# Reading an Antibody Interface on a Bacteroidota RNA-Binding Protein, Substitution by Substitution

K38 is a lysine in a patch of the target where much of the neighboring surface is greasy. V36 and I40 lie close by in sequence, and L63, L67 and F69 add more apolar surface. Around them sit polar and charged residues, including T39, E66, T73, N77 and E80. A binder therefore had to satisfy two kinds of chemistry at once: apolar side chains for the greasy ground, and polar or charged partners for the rest.

The target was an RNA-binding protein from Bacteroidota, possibly a single domain of it. The binder was an antibody Fv, with its heavy chain written HC and its light chain LC. Structures and binding outcomes alike were computed here, not observed in an experiment. Numbering runs sequentially along each chain as shown, so it does not follow an antibody numbering scheme.

Target sequence: MGAMSITDALKQVMESSGWKQRIHEIRLRRDWETIVGKTIARYTSELSLRSGRLTLGTSVAPLKQELHFAKDTIKANINEYYKETVVVEVIIR

Starting Fv: VH: EVQLQQSGAELVRPGASVKLSCTASGFTSNIYYIHWVKQRPEQGLEWIGRIFLAIGTTRYAPKFQDKATITADTSSNTAYLQLSSLTSEDTAVYYCTRSENVIPTELDYWGQGTTLTVSS VL: DIQMTQTTSSLSASLGDRVTISCRASQDVGNFLNWYQQKPDGTVKLLIYYTDNLESGVPSRFSGSGSGTDYSLTISNLEQEDIATYFCQQGSYRSSTFGGGTKLEIK

A model of the two together, with the target as the first chain:
Amino acid sequence: MGAMSITDALKQVMESSGWKQRIHEIRLRRDWETIVGKTIARYTSELSLRSGRLTLGTSVAPLKQELHFAKDTIKANINEYYKETVVVEVIIR
Amino acid sequence: EVQLQQSGAELVRPGASVKLSCTASGFTSNIYYIHWVKQRPEQGLEWIGRIFLAIGTTRYAPKFQDKATITADTSSNTAYLQLSSLTSEDTAVYYCTRSENVIPTELDYWGQGTTLTVSS
Amino acid sequence: DIQMTQTTSSLSASLGDRVTISCRASQDVGNFLNWYQQKPDGTVKLLIYYTDNLESGVPSRFSGSGSGTDYSLTISNLEQEDIATYFCQQGSYRSSTFGGGTKLEIK
């Protein structure tokens, strides 16, 4: 029969309400300096994570250029840190 | 205590190859780069290249592209610098140093340096 | 490639002096400019990162300033332990380059 356990029902509600995405973003904000280093973290003006899309912004133009070159490295570092796929795409603003 | 420990001094003949090592201890993750830097007597510092320890991807200064090979053993947290076809121009002190930013900007820990002498 | 130039290769000063060491980049480095101290025994350590941030454990008599292509390191109230060679450096994803160094001696 297709009856769902209470644990399974809670998990489905959390996923459908975006709680998993919110947990990932909260964790990423907490760990940001550790992942990217103190200097990059200091000059990060925008950081958000939506459905695996990481938006990373800075008002420092030379840093923005460097971040564009490092998109794949940024993704790899975050996913390696968590040992899971958290980020699938990096958007630099 | 966090430190980078380098292998001992080397005396080698021209035309040979050498492999220098740099072992990291006291770090809590492998999310960082190890860089190699050359300093000839009475001269400045030259960046050779780097390796991202967790994944093993490398990048080299163009001048060292055909001279240097950087590798790592993640199980021992050790990076290596191999120099080939040695000449007197390779006589120098070689430093390993770390950067932990995802864009490798500042170099926050330095090894003690390894002296390489290339002499006939 | 970005070139880093320290036009003063050697500098003599007296204890207690204020000294300024200059560094010029061949292009705008966006304040990603760091300073290092190399003692006579070869020991190297980071002093200042991102133009003006003091690394932990570095005396407050060291300070950094600059923007764009022009940067400087200032040592106020010079002490005997400050005998060293000072290097500026820019680090980026593609490369890292150092200035030629400025050797500081006490006269």
């Amino acid at each position: 029969m297709g009856a769902m356990s209470i644990t399974d029902a809670l998990k489905q509600v959390m996923e459908s309400s975006g709680w998993k995405q919110r947990i990932h973003e909260i964790r990423l904000r907490r760990d940001w300096e550790t992942i990217v280093g103190k200097t990059i973290a200091r000059y990060t003006s925008e950081l958000s994570l939506r459905s695996g899309r990481l938006t990373l912004g800075t008002s420092v133009a030379p840093l923005k250029q460097e971040l564009h070159f490092a998109k794949d490295t940024i993704k790899a570092n975050i996913n390696e840190y968590y040992k899971e796929t958290v980020v699938v795409e990096v958007i630099i603003r | 205590e966090v430190q980078l420990q380098q292998s001992g001094a080397e005396l080698v003949r021209p035309g040979a190859s050498v492999k220098l090592s740099c072992t990291a201890s006291g770090f809590t993750s492998n999310i960082y780069y190890i860089h190699w830097v050359k300093q000839r007597p009475e001269q400045g510092l030259e960046w050779i290249g780097r390796i991202f320890l967790a994944i093993g991807t490398t990048r080299y200064a163009p001048k060292f592209q055909d001279k240097a090979t950087i590798t790592a053993d993640t199980s021992s947290n050790t990076a290596y610098l191999q120099l080939s076809s040695l000449t007197s121009e390779d006589t120098a002190v070689y430093y390993c140093t770390r950067s932990e930013n995802v864009i490798p900007t500042e170099l926050d820990y330095w090894g003690q340096g390894t002296t390489l002498t290339v002499s006939s | 490639d970005i070139q880093m130039t320290q036009t003063t290769s050697s500098l003599s000063a007296s204890l207690g002096d204020r000294v300024t060491i200059s560094c010029r980049a061949s292009q705008d480095v966006g304040n990603f400019l760091n300073w290092y101290q190399q003692k006579p025994d070869g020991t190297v350590k980071l002093l200042i990162y991102y133009t003006d941030n003091l690394e932990s454990g570095v005396p407050s008599r060291f300070s950094g300033s600059g923007s764009g292509t022009d940067y400087s390191l200032t040592i106020s109230n010079l002490e005997q332990e400050d005998i060293a060679t000072y290097f500026c450096q820019q680090g980026s994803y593609r490369s890292s380059t150092f200035g030629g160094g400025t050797k500081l001696e006490i006269k």

In the starting model, HC I31 and HC A54 lay against the target's E80, while HC I103 reached the target's I40, E66 and L67. On the light chain, LC E55 formed a salt bridge with the target's K38, and LC Y93 covered the target's F69, A70 and T73. Each round below changed the current parent, meaning the best design so far.

## 1. HC I31V

Round 1 made the substitution I31V in CDR-H1 of the heavy chain. It outperformed the parent in silico and became the new parent. HC I31 had rested on the target's E80; HC V31 touched the target's N77, E80 and Y81. Valine is one carbon smaller than isoleucine, and may simply have fitted this spot more comfortably. Elsewhere, HC V102 lost its side-chain contacts with the target's V36, I74 and N77, so the gain was not a matter of adding contacts everywhere.

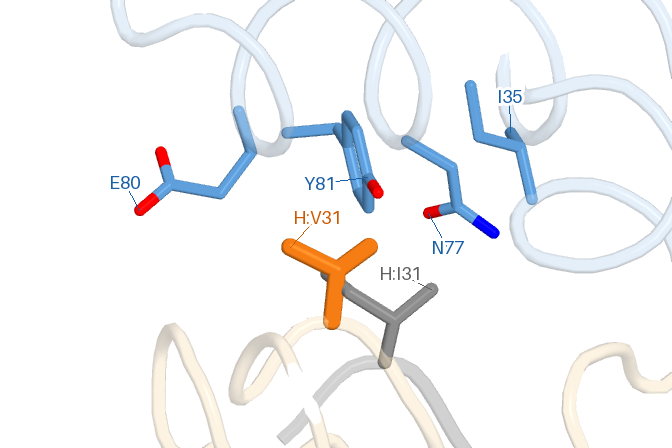
HC I31V beside the target's I35, N77, E80 and Y81, with the old side chain in gray, the new one in orange and the target's residues in blue. These views use one predicted model apiece and draw its polar contacts as dashes; only those that persist from model to model count as bonds in the text.

## 2. HC P104N

In CDR-H3, proline was exchanged for asparagine by the substitution P104N. The result matched the parent in silico, near enough that the parent stayed in place. HC P104 had touched the target's T39 and I40, whereas HC N104 held no lasting contact with the target. HC I103, next door, picked up contact with the target's I40. The proline's contacts were probably worth little by themselves in this parent.

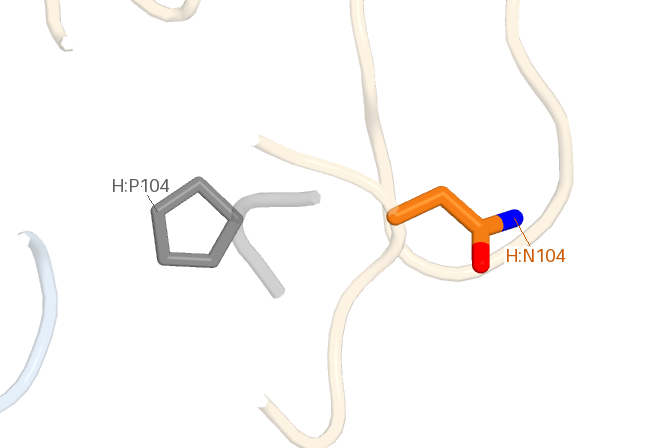
HC P104N, with the old binder laid onto the new pose and no target residue close enough to be drawn.

## 3. HC S99N

This round's substitution, S99N, fell near the start of CDR-H3. It underperformed the parent in silico by a wide margin, and the parent was kept. Neither HC S99 nor HC N99 held a lasting contact with the target, so any effect had to be indirect. HC N101 lost its hydrogen bond to the backbone of the target's V36 and HC P104 lost the target's T39, yet HC V102 and HC I103 gained apolar contacts. That mixed picture does not explain so large a drop.

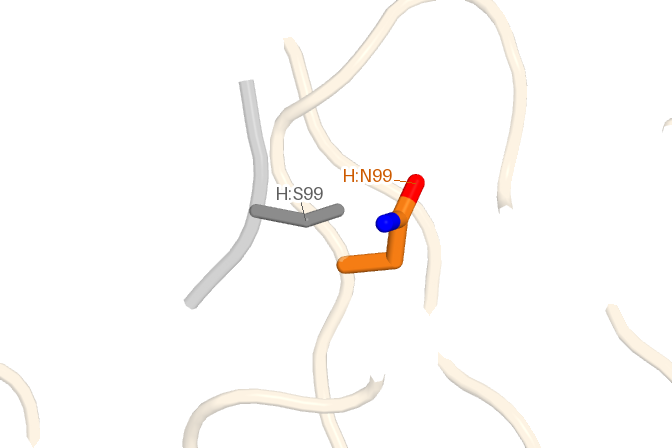
HC S99N in CDR-H3, with no target residue close enough to be drawn.

## 4. HC E100L

E100L replaced a charged side chain in CDR-H3 with an apolar one. In silico, the new design outperformed its parent and took its place. HC E100 had lain against the target's G37; HC L100 touched both G37 and T34 of the target. The likely reason is polarity: leucine gives up no charge to sit against a surface that offered glutamate no partner in the model.

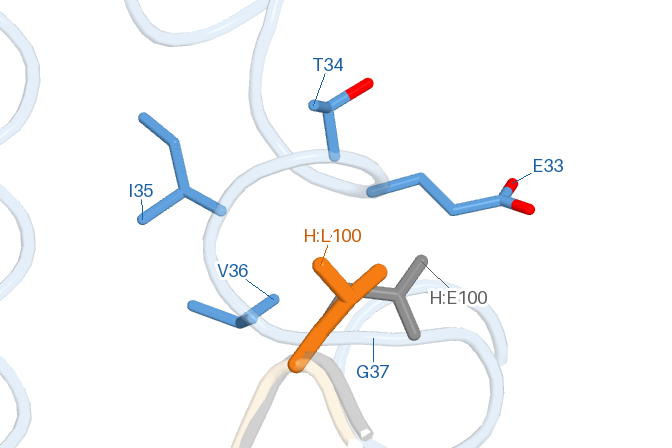
HC E100L near the target's E33, T34, I35, V36 and G37.

## 5. HC N30Q, LC G30F and LC Y49Q

Three substitutions came together: N30Q in CDR-H1 of the heavy chain, G30F in CDR-L1 of the light chain, and Y49Q in the light chain's framework. The combination underperformed the parent in silico by a wide margin and was not carried forward. HC N30 had only grazed the target's K83, and HC Q30 only grazed E80. LC F30 settled against the target's P62, which LC G30 had hardly reached. LC Q49 kept the contact with the target's K38 and added a hydrogen bond to T39.

On paper the light chain had gained, so the contacts do not account for the loss. With three changes made at once, none can be singled out for blame.

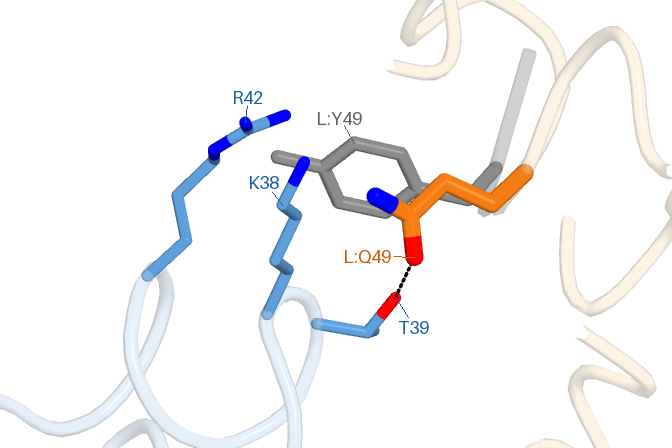
LC Y49Q near the target's K38, T39 and R42.

## 6. HC Y33F, HC F52Q and HC P104N

This round again joined three substitutions, all in the heavy chain: Y33F in CDR-H1, F52Q in CDR-H2 and P104N in CDR-H3. Together they outperformed the parent in silico, and all three were carried forward. HC Y33 had made a hydrogen bond to the target's N77; HC F33 lay against T73 instead. HC F52 had rested on N77, and HC Q52 formed a hydrogen bond to it. HC N104 gave up the target's I40 but hydrogen-bonded to T39.

One reading is that glutamine made up for the polar contact lost with the tyrosine's hydroxyl. P104N had made no difference alone in an earlier parent, but this round cannot divide the credit among the three.

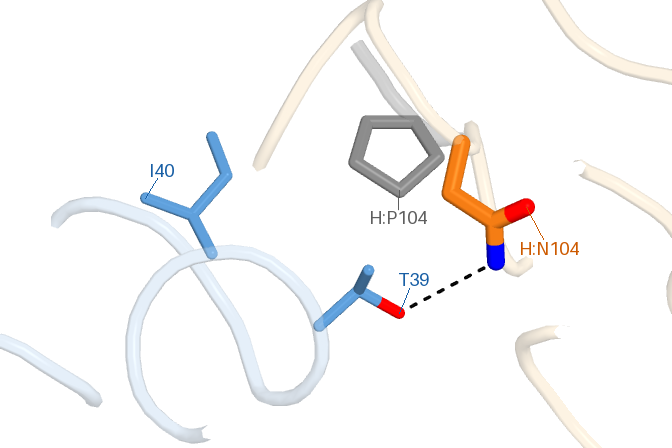
HC P104N near the target's T39 and I40.

## 7. HC L100G

Position 100 of CDR-H3 was revisited with L100G, which stripped away the side chain introduced in round 4. The glycine version underperformed the parent in silico, so leucine stayed. HC L100 had covered the target's G37, while HC G100 met the same residue through a hydrogen bond between backbones. HC N101 also lost its hydrogen bond to the backbone of the target's V36 and its contact with I40. Glycine has no apolar side chain to offer, which probably mattered more than the backbone bond it gained.

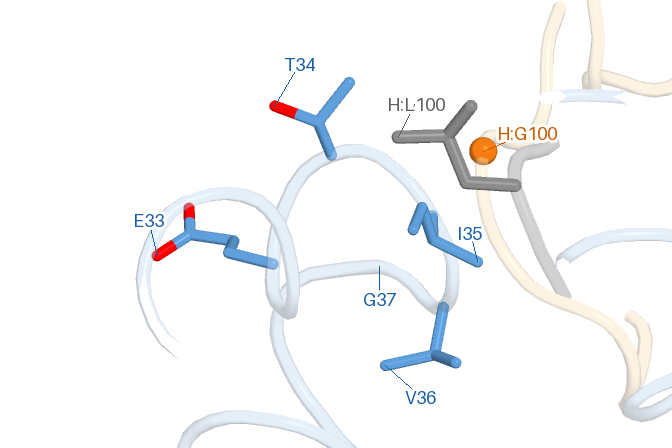
HC L100G near the target's E33, T34, I35, V36 and G37.

## 8. LC F32R

In CDR-L1, the substitution F32R put a positive charge where an aromatic ring had been. The arginine design outperformed the parent in silico and became the new parent. LC F32 had touched the target's P62, L63 and E66; LC R32 let go of P62 but stayed against L63 and E66. Arginine's charge is opposite to that of E66, a plausible reason for the predicted gain, although the model showed no salt bridge between them here.

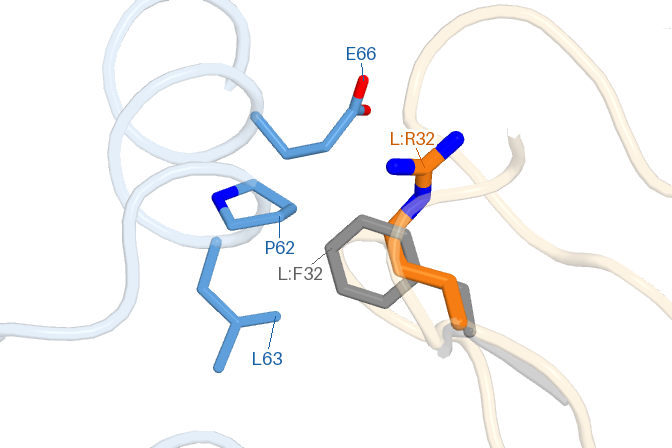
LC F32R near the target's P62, L63 and E66.

## 9. LC Y50F

Y50F, in CDR-L2, removed a single hydroxyl group and kept the aromatic ring. In silico it matched the parent, which therefore stayed. Both LC Y50 and LC F50 lay against the target's T39, Y43, V60 and L63. The ring appears to do the work at this position, since the hydroxyl made no recorded hydrogen bond to the target.

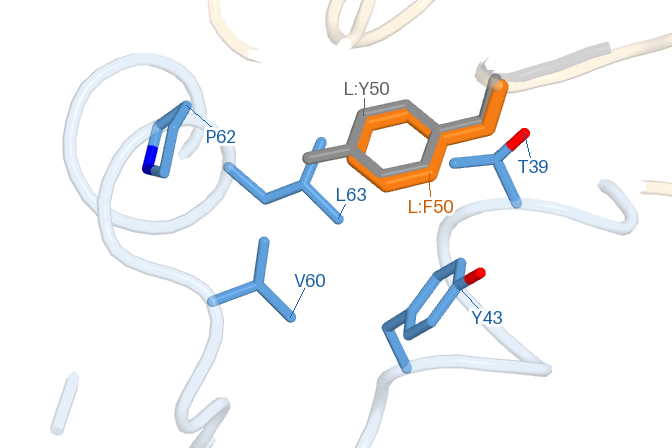
LC Y50F among the target's T39, Y43, V60, P62 and L63.

## 10. HC Y32W

The substitution Y32W enlarged an aromatic side chain in CDR-H1. It underperformed in silico by a wide margin, leaving the parent unchanged. HC Y32 had only brushed the target's N77, and HC W32 held nothing lasting. The larger changes were next door: HC F33 and HC Q52 both lost the target's T73, including the hydrogen bond from HC Q52 to its backbone. Tryptophan's extra bulk may have disturbed these neighbors, and new contacts from HC S29, HC L100 and HC D108 did not make up for it.

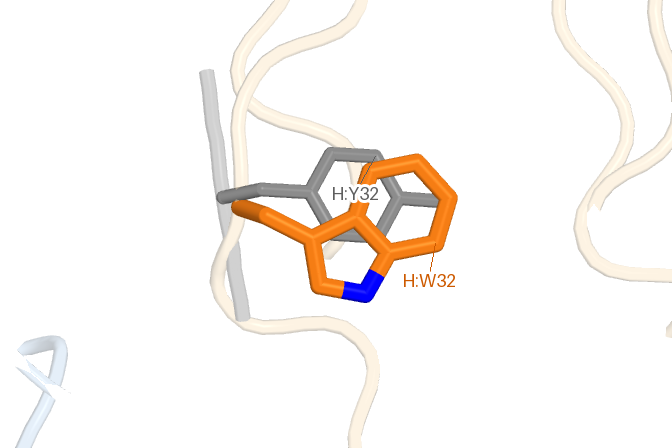
HC Y32W in CDR-H1, with no target residue close enough to be drawn.

## 11. LC G30Y

Here the substitution G30Y gave CDR-L1 a large aromatic side chain in place of none. The design underperformed the parent in silico and was set aside. LC G30 had scarcely met the target's P62, while LC Y30 lay squarely against it. Against that gain, HC Q52 lost contact with the target's T73, HC L100 lost V36, and LC S56 lost its hydrogen bond to K38. The added bulk probably cost more than the new proline contact returned.

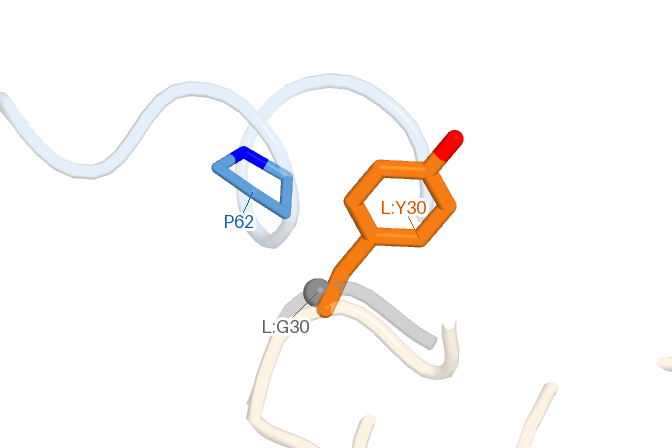
LC G30Y near the target's P62.

## 12. HC A54G

A54G took a single methyl group away from CDR-H2. For so small a change the effect was large: the design underperformed the parent in silico by a wide margin, and alanine was kept. HC A54 had rested on the target's E80, which HC G54 hardly touched. HC F33 and HC Q52 also lost the target's T73. LC R32 gained a salt bridge with E66, but this did not rescue the design. Glycine generally makes a loop more flexible, which may have loosened this part of the interface.

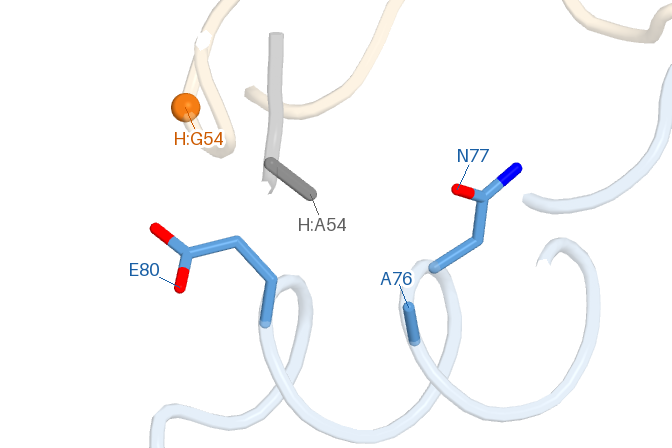
HC A54G near the target's A76, N77 and E80.

## 13. HC I103R

In CDR-H3, I103R exchanged an apolar side chain for a long, positively charged one. The arginine underperformed the parent in silico by a wide margin, and isoleucine remained. HC I103 had been in contact with the target's I40, L63, E66 and L67. HC R103 formed a salt bridge with E66 but lost the three apolar residues. One good charge pair probably could not repay the cost of placing a charge on greasy ground.

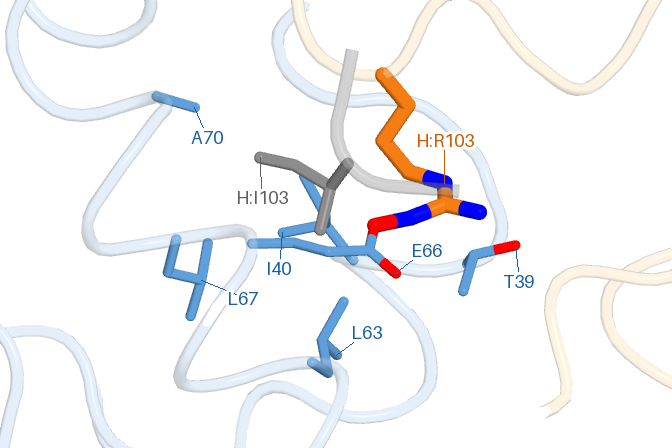
HC I103R among the target's T39, I40, L63, E66, L67 and A70.

## 14. HC L100W

Position 100 of CDR-H3 came up once more, this time with the bulky aromatic substitution L100W. It underperformed the parent in silico by a wide margin, so leucine was retained. HC L100 had touched the target's V36 and G37. HC W100 kept both, added K38, and hydrogen-bonded to the backbone of T34. Meanwhile HC V31 lost the target's E80 and Y81, and HC F33 lost T73. Tryptophan was probably too large to be accommodated without disturbing CDR-H1.

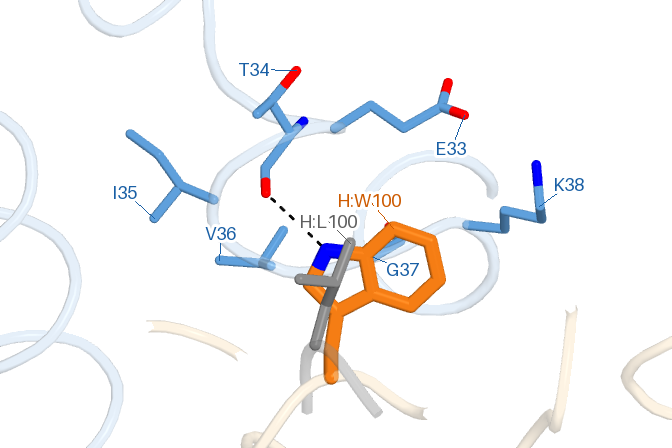
HC L100W near the target's E33, T34, I35, V36, G37 and K38.

## 15. LC Y93R

Y93R replaced an aromatic side chain in CDR-L3 with a charged one. This design underperformed the parent in silico, and the tyrosine was kept. LC Y93 had made a backbone hydrogen bond to the target's E66 while its ring covered F69 and A70. LC R93 formed a salt bridge with E66 and still touched F69, but lost A70 and the backbone bond. HC F33 and HC Q52 lost T73 as well. An aromatic ring probably suits this apolar spot better than a charge does.

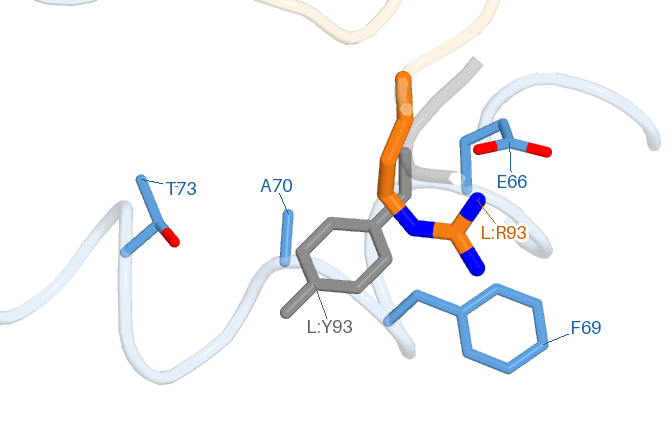
LC Y93R near the target's E66, F69, A70 and T73.

## 16. LC G30I

The substitution G30I tested a branched apolar side chain in CDR-L1. It underperformed the parent in silico by a wide margin, and glycine stayed. LC I30 lay against the target's P62, which LC G30 had hardly met, and LC R32 gained a salt bridge with E66. Yet HC F33 and HC Q52 again lost the target's T73. As with tyrosine here, bulk probably cost more than it brought.

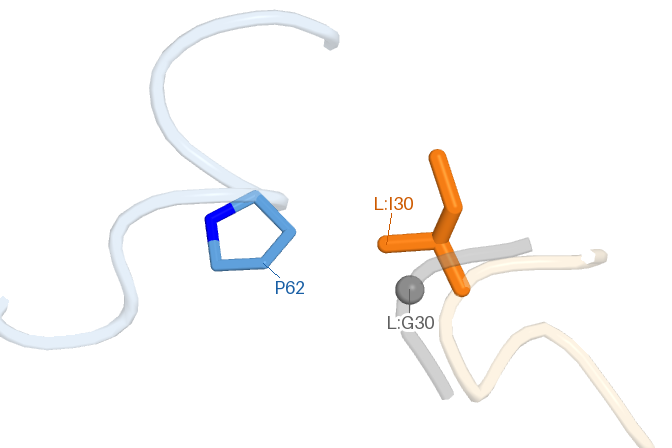
LC G30I near the target's P62.

## The final design

The overall best was the design adopted in round 8. It carried HC I31V, Y33F, F52Q, E100L and P104N, together with LC F32R, and it outperformed the starting Fv in silico by a wide margin.

Final Fv: VH: EVQLQQSGAELVRPGASVKLSCTASGFTSNVYFIHWVKQRPEQGLEWIGRIQLAIGTTRYAPKFQDKATITADTSSNTAYLQLSSLTSEDTAVYYCTRSLNVINTELDYWGQGTTLTVSS VL: DIQMTQTTSSLSASLGDRVTISCRASQDVGNRLNWYQQKPDGTVKLLIYYTDNLESGVPSRFSGSGSGTDYSLTISNLEQEDIATYFCQQGSYRSSTFGGGTKLEIK

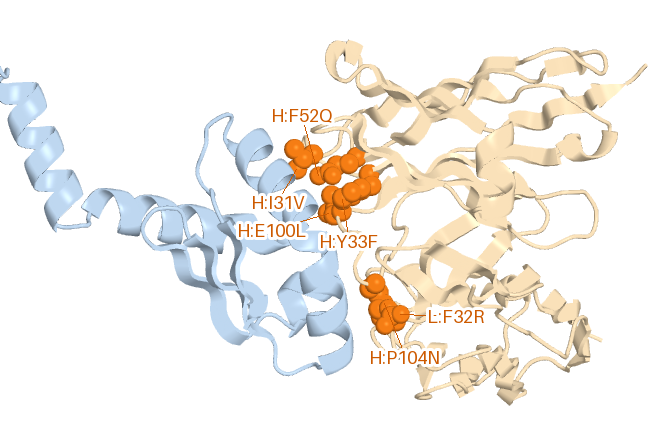
The whole final complex, with the target in pale blue, the binder in pale orange and the side chains that differ from the start as orange spheres.

## What this target wants from a binder

In the heavy chain, the predictions favored a compact apolar residue at 31, near the target's N77, E80 and Y81, and alanine rather than glycine at 54. Position 100 favored a mid-sized apolar side chain against V36 and G37: leucine did better than glutamate, glycine or tryptophan. Position 103 favored isoleucine over arginine among I40, L63 and L67. Phenylalanine at 33, glutamine at 52 and asparagine at 104 were favored as a set, and their separate shares remain unknown.

In the light chain, the predictions favored arginine over phenylalanine at 32, near E66, and an aromatic ring at 50, with or without its hydroxyl. Tyrosine was favored over arginine at 93, beside F69 and A70. LC E55, paired with K38, was never varied, so its importance is untested.

The predictions advised against bulk at LC 30, where tyrosine and isoleucine both did worse despite touching P62; phenylalanine there was tried only in a losing combination. They also advised against tryptophan at HC 32 and asparagine at HC 99, the latter for reasons the contacts do not reveal.

Two habits follow. A new salt bridge with E66 is not enough if apolar or aromatic contacts are given up for it. And contact with T73 through HC F33 and HC Q52 deserves watching, because part or all of it was missing from many of the weaker designs, though that is an association and not a proven cause.